# Fitting a minibinder to a four-helix bundle protein

The surface our binder covers is built from helices and adjoining loops, where leucines and aromatic rings lie among charged side chains. It belongs to a four-helix bundle protein from Gemmatimonadota, and the sequence shown may be just one domain. All structures and binding effects here are computed rather than measured, so they could be mistaken.

Target sequence: MGLRCLPMSSGLRDLRVWQEAVALAADVVRAVRPSIRRETKVVSDAIMTTALSVASHIADGFARPSAAEQRESYLAAKRALLRLESEMAVARQAELFPAGSFGDITARGGQVSRLLTGYLVYLDRQITERDGAGPSPTPSTPPNVTTRDSARVPA

Starting binder, 78 residues: DEEESEEEEERRRRRNRKMMRVAETVADIEDPEKRFRILDLADIYLEGKDEDSLEEVLEIASDLSDEAKKEIKKILEE

This is the structural model for those sequences.
């Protein structure tokens, strides 16, 4: 197996989080581009640049083999999402774009963030177990309900 | 020692891809505790390949949706 002919971009295309991040950036460009004018340009450029960087950080994380390197890149993607939300909030309060321009974009950004968070929890556990930091934190089972249903069928 | 890094890196990348796809499959499930449990079991299975972990993750996924079960089984058995 000395040669793998799969380009990194083709494996990347199979990731839903990357697909959603690309769609997010495309939605942003479509929402912003018709209203670019002198008074909106600074915010328009910032919003588009930040949206593009979300997908870029995901692509970078995909290329990295170690859990720590992946974590660094996917956290950068999450930070870019927070920045995008901040920039869109500025645009909304300043009424720079038609009302509702970012509604679907906010929802898609939330979905990208949820996908990243789910995987980041896994990466954190991988890193913690490898570093021998002791037993993992308590499992996230705050209630003590054993759920008799897991005991299955009463004889 | 040092020759393990390249083959091990490729093995880790293949595993990372599978784990990320499992995480994406369960992302729509509202119960975060069940999402994390599925991820834990999938991780255990990919490490050790034991049938008990596979059966348990598929049982939990089946309780949530038949589509999630089918996708997770496909990913883990690739």
């Amino acid at each position: 197996m000395g040669l793998r002919c799969l380009p990194m971009s083709s494996g990347l295309r199979d990731l839903r989080v990357w697909q959603e991040a690309v769609a997010l950036a495309a939605d942003v460009v479509r929402a912003v581009r018709p209203s670019i004018r002198r008074e909106t340009k600074v915010v328009s450029d910032a919003i588009m640049t930040t949206a593009l960087s979300v997908a870029s950080h995901i692509a970078d994380g995909f290329a990295r083999p170690s859990a720590a390197e992946q974590r660094e890149s996917y956290l950068a993607a999450k930070r870019a999402l927070l920045r995008l939300e901040s920039e869109m909030a500025v645009a909304r309060q300043a009424e720079l774009f038609p009302a509702g321009s970012f509604g679907d974009i906010t929802a898609r950004g939330g979905q990208v963030s949820r996908l990243l968070t789910g995987y980041l929890v896994y990466l954190d556990r991988q890193i913690t177990e490898r570093d021998g930091a002791g037993p993992s934190p308590t499992p996230s089972t705050p209630p003590n309900v054993t759920t008799r249903d897991s005991a299955r069928v009463p004889a | 020692d040092e020759e393990e890094s390249e083959e091990e890196e490729e093995r880790r990348r293949r595993r990372n891809r599978k784990m990320m796809r499992v995480a994406e499959t369960v992302a729509d499930i509202e119960d975060p505790e069940k999402r994390f449990r599925i991820l834990d079991l999938a991780d255990i299975y990919l490490e050790g390949k034991d049938e008990d972990s596979l059966e348990e993750v598929l049982e939990i996924a089946s309780d949530l949706s038949d589509e999630a079960k089918k996708e997770i089984k496909k990913i883990l058995e690739e």

The binder meets the target mainly through its first two helices. Each design mutates the baseline, meaning the best binder so far, and is compared with it.

## Design 1: Glu9 to Trp, Leu39 to Asn, Asp43 to Trp

Incorporating these three mutations is predicted to reduce affinity. In the baseline, Glu9 rests on target Pro65, Leu39 grazes target Gly118, and Asp43 lies against target Tyr122. The variant has no reliable bound model, so we cannot single out a cause. The starting binder remains the baseline.

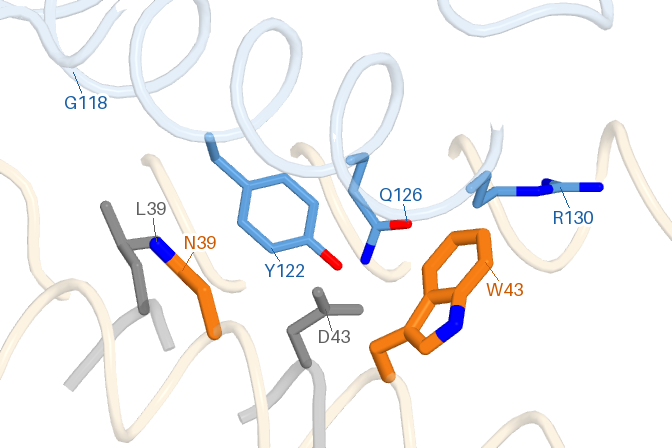
Asp43 to Trp and Leu39 to Asn near target Gly118, Tyr122 and Gln126, with old side chains gray, new ones orange and target residues blue. Each close-up shows one of several predicted models, with close polar atoms joined by dashes; the text goes by what most predictions agree on, which may be fewer bonds.

## Design 2: Glu9 to Ile, Met19 to Trp, Asp28 to Glu

For this trio, the predicted outcome is a loss of affinity. The original residues contact target Pro65, Tyr122 and Arg16 respectively, the last through a salt bridge. A bulky Trp19 might crowd the tyrosine, but the variant cannot be placed with confidence, and any of the three could be responsible.

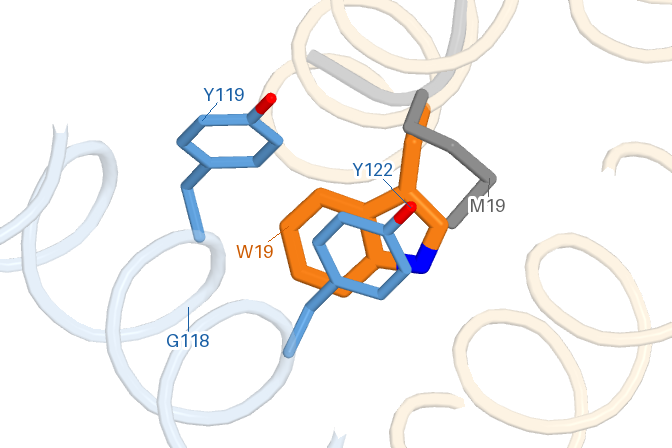
Met19 to Trp, overlaid on the earlier pose, near target Tyr119 and Tyr122.

## Design 3: Met20 to Lys

With lysine here, predicted affinity worsens. Met20 nestles among target Leu15, Val17, Tyr74 and Tyr119, while the variant finds no convincing pose. Lysine is similarly long and flexible, but burying its charge in this hydrophobic pocket probably costs too much.

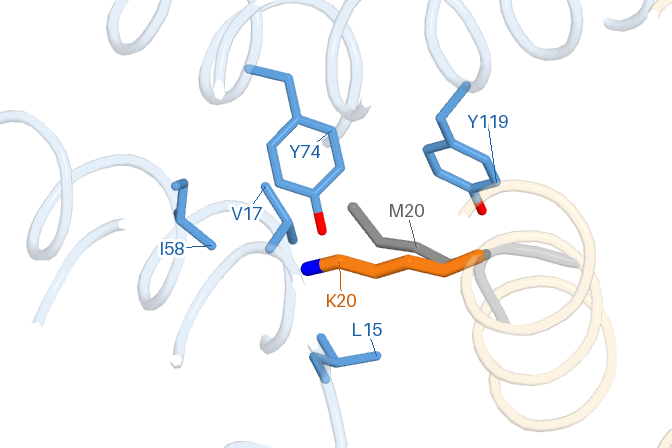
Met20 to Lys, overlaid on the earlier pose, among target Leu15, Val17, Tyr74 and Tyr119.

## Design 4: Asn16 to Gln

Next to the baseline, the Gln16 variant is predicted to bind about equally well. Asn16 hydrogen-bonds to target Gln70 and the backbone of Pro65, whereas the longer glutamine only brushes target Arg64, Gln70 and Tyr119. Those bonds apparently add little net stability. The baseline keeps Asn16.

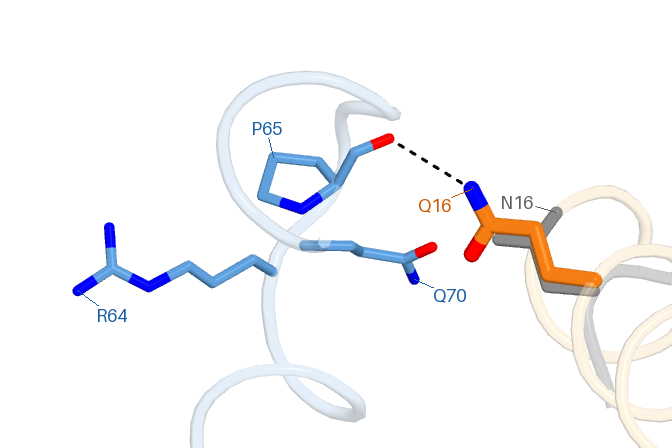
Asn16 to Gln, with the old binder overlaid on the new pose, near target Arg64, Pro65 and Gln70.

## Design 5: Glu33 to Leu

Introducing Leu33 is expected to reduce affinity. Glu33, on the binder's second helix, has no consistent partner on the target, yet replacing it leaves no dependable model of the complex. The contacts do not explain this loss.

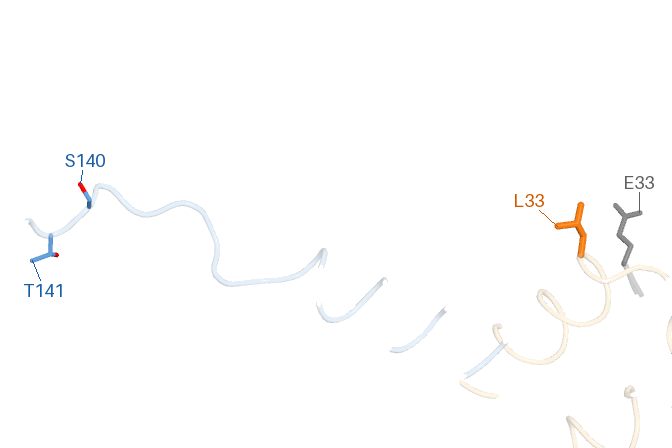
Glu33 to Leu, with target Ser140 and Thr141.

## Design 6: Arg21 to Leu

The predicted outcome for Leu21 is a large gain of affinity. Arginine hardly reaches target Leu15, but leucine packs against it, plausibly extending the hydrophobic patch around binder Met20. Binder Arg17 also settles on target Asp14 and Met19 on target Tyr119, while Ala27 leaves target Leu115. This design becomes the baseline.

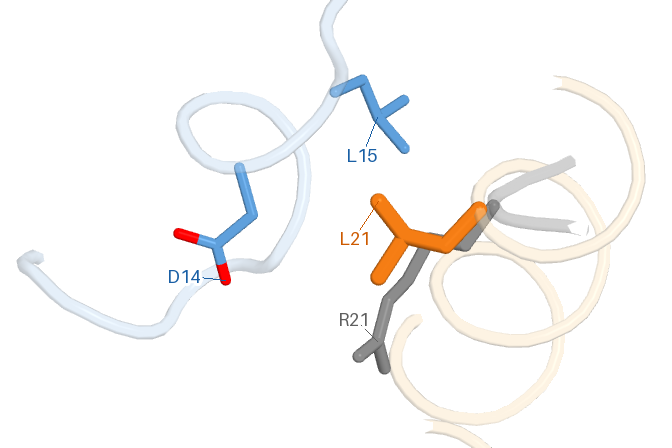
Arg21 to Leu beside target Asp14 and Leu15.

## Design 7: Glu10 to Leu

With Leu10, predicted affinity is essentially maintained. Glu10 has no lasting contact and leucine merely skims target Leu6, probably burying too little surface to matter. Binder Arg13 gains a hydrogen bond to the backbone of target Met8, without evident benefit. The baseline stands.

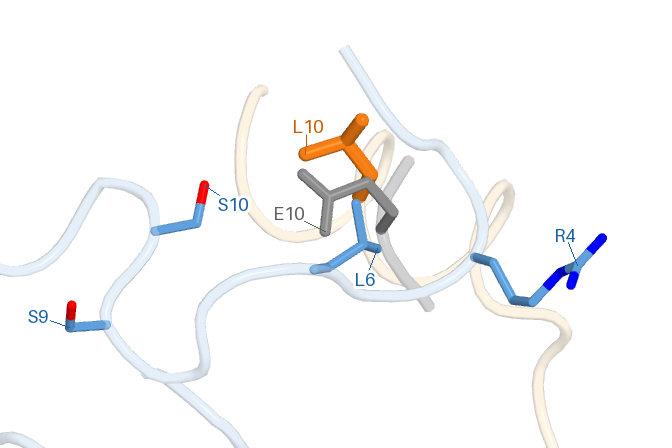
Glu10 to Leu near target Arg4, Leu6 and Ser10.

## Design 8: Arg13 to Gln, Arg17 to Glu, Glu24 to Asp

Compared with the baseline, this variant is predicted to bind far worse. Both binder arginines lie on target Phe62, and Arg17 forms a salt bridge with target Asp14. Glu24 hydrogen-bonds to the backbone of target Arg16 and Val17. No trustworthy pose remains. Glu17 could repel Asp14 and the shorter Asp24 could miss the backbone, but these effects are not separable here.

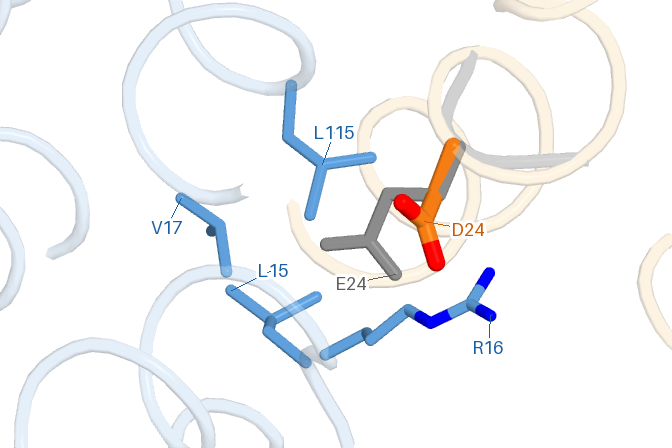
Glu24 to Asp, overlaid on the earlier pose, near target Leu15, Arg16, Val17 and Leu115.

## Design 9: Glu7 to Ser, Arg13 to Asp, Glu24 to Trp

Together, these mutations are expected to reduce affinity sharply. Glu7 has no regular partner, but Arg13 covers target Phe62, and tryptophan cannot accept the backbone hydrogen bonds that Glu24 does. Those two are the likelier causes, though the binder's placement is too uncertain to tell.

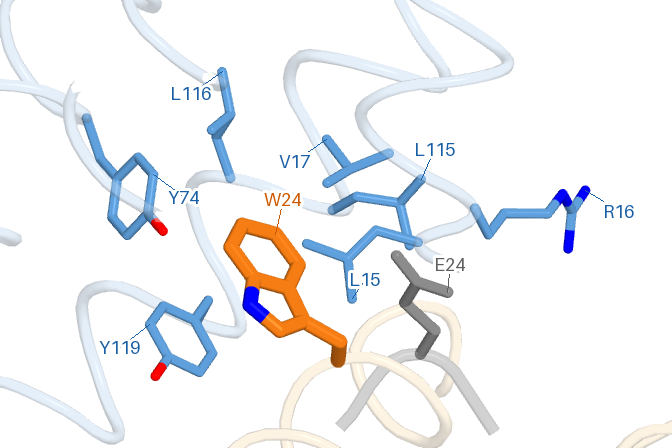
Glu24 to Trp near target Leu15, Arg16, Val17 and Leu115.

## Design 10: Asp43 to Trp

For Trp43 alone, the prediction is a large loss of affinity. In this baseline, Asp43 hydrogen-bonds to target Tyr122 and Gln126, while tryptophan makes only glancing contact with either. The big ring seems to give up polar bonds without earning packing in return, which may also have hurt Design 1.

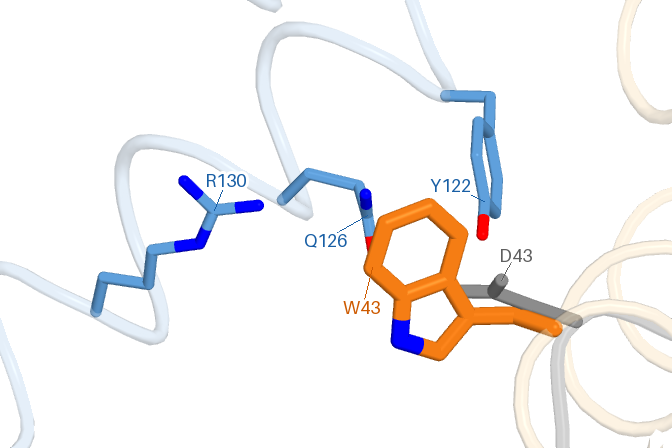
Asp43 to Trp beside target Tyr122, Gln126 and Arg130.

## Design 11: Glu10 to Phe, Arg17 to Lys, Phe36 to Ile

With these three mutations, predicted affinity holds about level. Lys17 preserves the salt bridge to target Asp14, and Ile36 packs on target Val121 and Arg125 as phenylalanine did, so both changes look conservative. Phe10 reaches target Leu3 and Leu6, and binder Asp28 pairs with target Arg114, yet the added contacts bring no net gain. The baseline is unchanged.

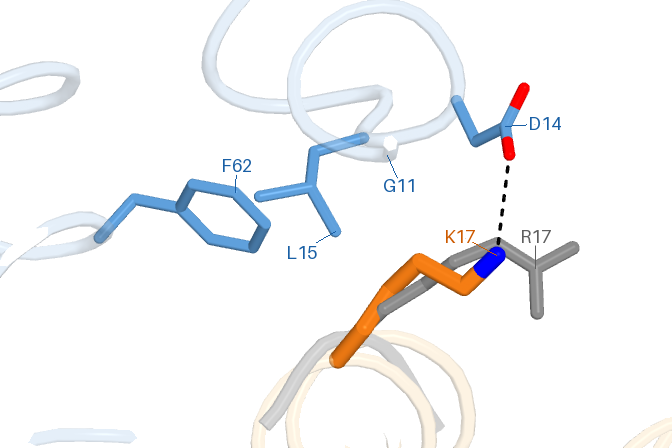
Arg17 to Lys near target Gly11, Asp14 and Phe62.

## Design 12: Ala23 to Arg

Against the baseline, the Arg23 variant is predicted to bind far worse. Ala23 sets its methyl group directly on target Tyr119, and with arginine no credible complex emerges. Most likely the helix sits too close here to admit a long, charged side chain.

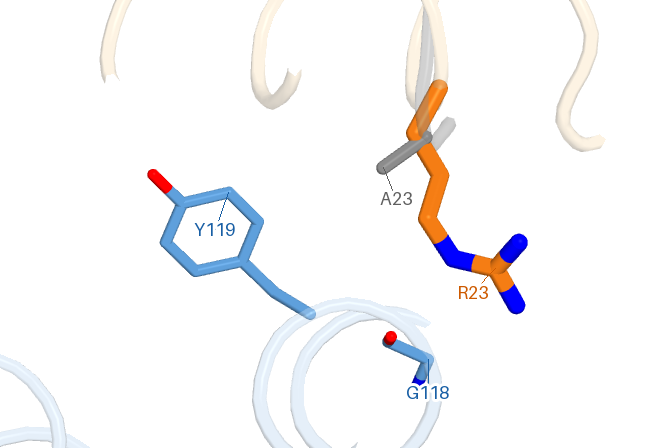
Ala23 to Arg beside target Gly118 and Tyr119.

## Design 13: Glu24 to Gly

Incorporating Gly24 is predicted to reduce affinity greatly. Glu24 packs on target Leu15, Arg16 and Leu115 while hydrogen-bonding to the backbone of Arg16 and Val17. Glycine manages only a main-chain hydrogen bond to Arg16, and the binder shifts. Glycine also destabilizes helices, but losses with Asp and Trp here, albeit alongside other mutations, suggest that glutamate's reach and charge matter.

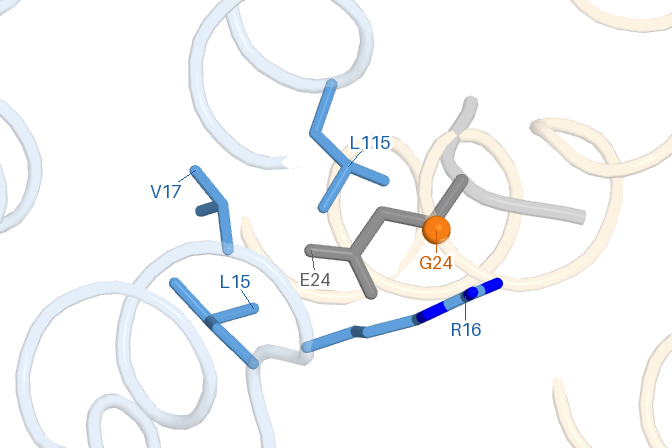
Glu24 to Gly near target Leu15, Arg16, Val17 and Leu115.

## Design 14: Met20 to Phe

For Phe20, the predicted outcome is a gain of affinity. In this baseline, methionine touches target Leu15, Tyr74 and Tyr119, and phenylalanine reaches Val17 as well. The pocket that disfavored lysine seems better filled by a rigid, nonpolar ring. Elsewhere, binder Asp28 pairs with target Arg114 and Met19 slips off target Tyr119. Phe20 joins Leu21 in the baseline.

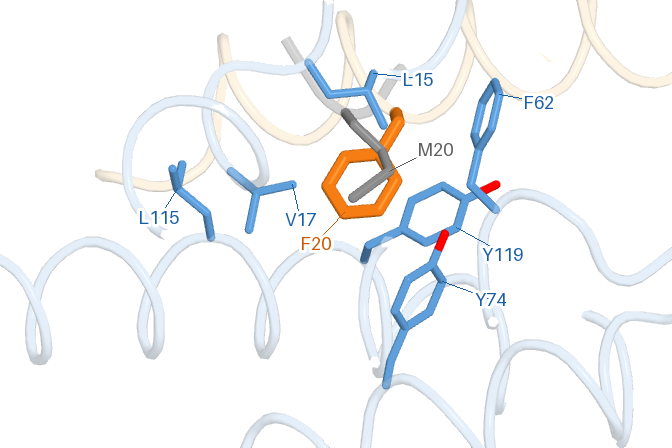
Met20 to Phe among target Leu15, Val17, Tyr74 and Tyr119.

## Design 15: Pro32 to Glu, Phe36 to Tyr, Asp40 to Lys

With this set, predicted affinity improves. Asp40 paired with target Arg125 but lay near the like charge of target Glu129, and Lys40 now forms a salt bridge with that glutamate. Tyr36 trades phenylalanine's contact with target Val121 for packing on Tyr122, Arg125 and Glu129, also hydrogen-bonding to the last. Position 32 has no steady contact before or after.

The pose shifts, bringing binder Asn16 onto target Phe62 and Met19 back onto Tyr119. Better charge matching is a plausible explanation, but no mutation can be credited alone. All three enter the baseline.

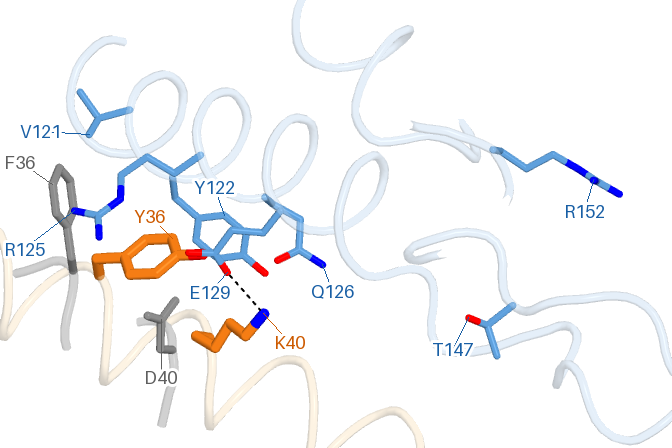
Phe36 to Tyr and Asp40 to Lys near target Tyr122, Arg125 and Glu129.

## Design 16: Leu21 to Arg, Glu33 to Asp, Glu77 to Leu

Next to the baseline, this variant is expected to bind far worse. Binder Glu33 now forms a salt bridge with target Arg125, which Asp33 retains, and position 77 has no steady contact either way. Arg21 only grazes target Asp14 and Leu15, surrendering leucine's packing, so it is the leading suspect.

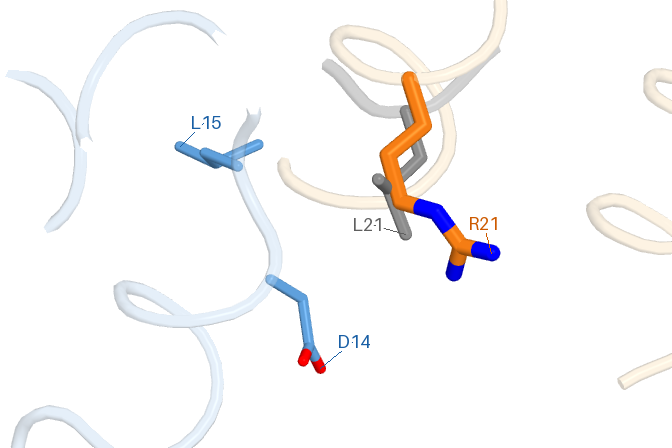
Leu21 to Arg beside target Asp14 and Leu15.

## Design 17: Leu21 to Arg, Glu33 to Asp, Arg35 to Phe

This combination is predicted to reduce affinity steeply. Asp33 again holds target Arg125, and Phe35 adds packing on target Gly118, but Arg21 scarcely meets target Leu15. The pose shifts, moving binder Arg13 and Asn16 from target Phe62 toward Pro65. Any benefit from Phe35 appears outweighed.

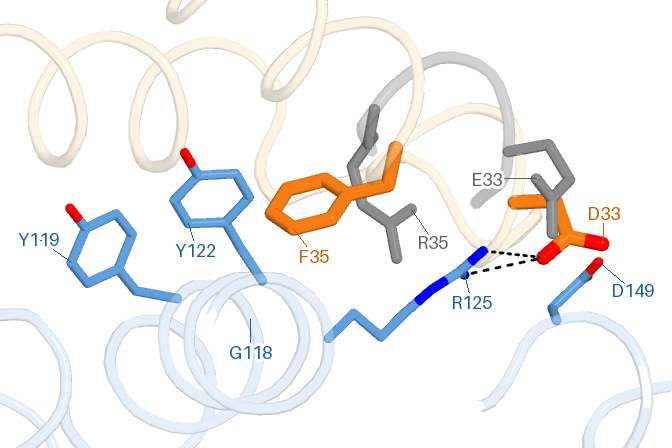
Glu33 to Asp and Arg35 to Phe near target Gly118, Tyr122 and Arg125.

## Design 18: Leu21 to Arg

For Arg21 alone, the predicted outcome is a large loss of affinity. Arginine still packs on target Leu15, but the binder moves and its Arg17 loses the salt bridge to target Asp14. Leucine therefore seems to help seat the whole helix. This reversal could by itself account for Designs 16 and 17.

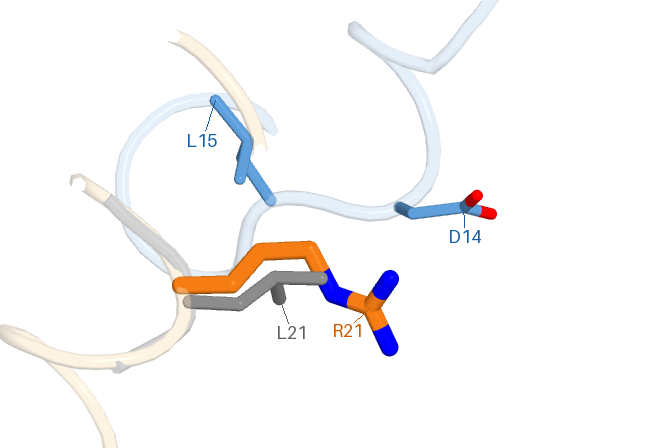
Leu21 to Arg on its own, near target Asp14 and Leu15.

## Design 19: Glu33 to Ala

With Ala33, predicted affinity worsens. The salt bridge to target Arg125 disappears, and alanine offers no contact in its place. That probably contributes, although Leu33 was also unfavorable before the bridge appeared, so the acid may have a further role. The baseline keeps Glu33.

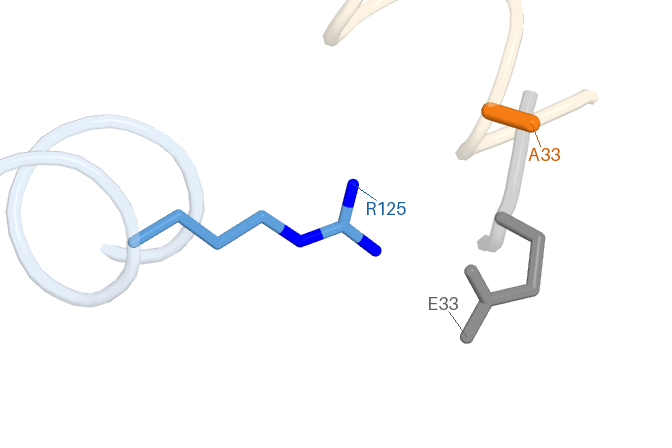
Glu33 to Ala beside target Arg125.

## What this target wants from a binder

Design 15 is the best overall, with a confidently modelled interface and far better predicted binding than the start. It carries Met20 to Phe, Arg21 to Leu, Pro32 to Glu, Phe36 to Tyr and Asp40 to Lys.

Final binder: DEEESEEEEERRRRRNRKMFLVAETVADIEDEEKRYRILKLADIYLEGKDEDSLEEVLEIASDLSDEAKKEIKKILEE

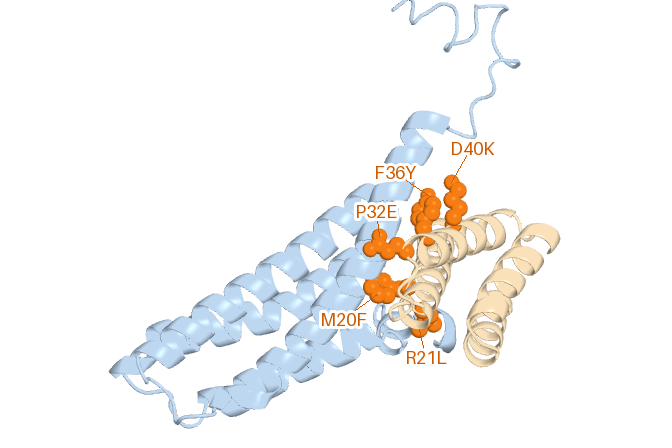
The final complex, with the target pale blue, the binder pale orange and side chains that differ from the start as orange spheres.

On the binder's first helix, the predictions favor a hydrophobic center: Phe20 in the pocket of target Leu15, Val17, Tyr74 and Tyr119, Leu21 against Leu15, and a small Ala23 against Tyr119. Beside these, they favor Glu24 reaching the target backbone at Arg16 and Val17. A positive side chain at binder position 17 appears to suit target Asp14, while positions 10 and 16 tolerate the changes tried.

On the second helix, they favor polar complementarity: Glu33 for target Arg125, Asp43 for target Tyr122 and Gln126, and Tyr36 with Lys40 for target Glu129, though that pair is supported only as part of a group.

The predictions argue against long, positively charged side chains at binder positions 20, 21 and 23, removing the side chain at 24, nonpolar replacements at 33, and tryptophan at 43.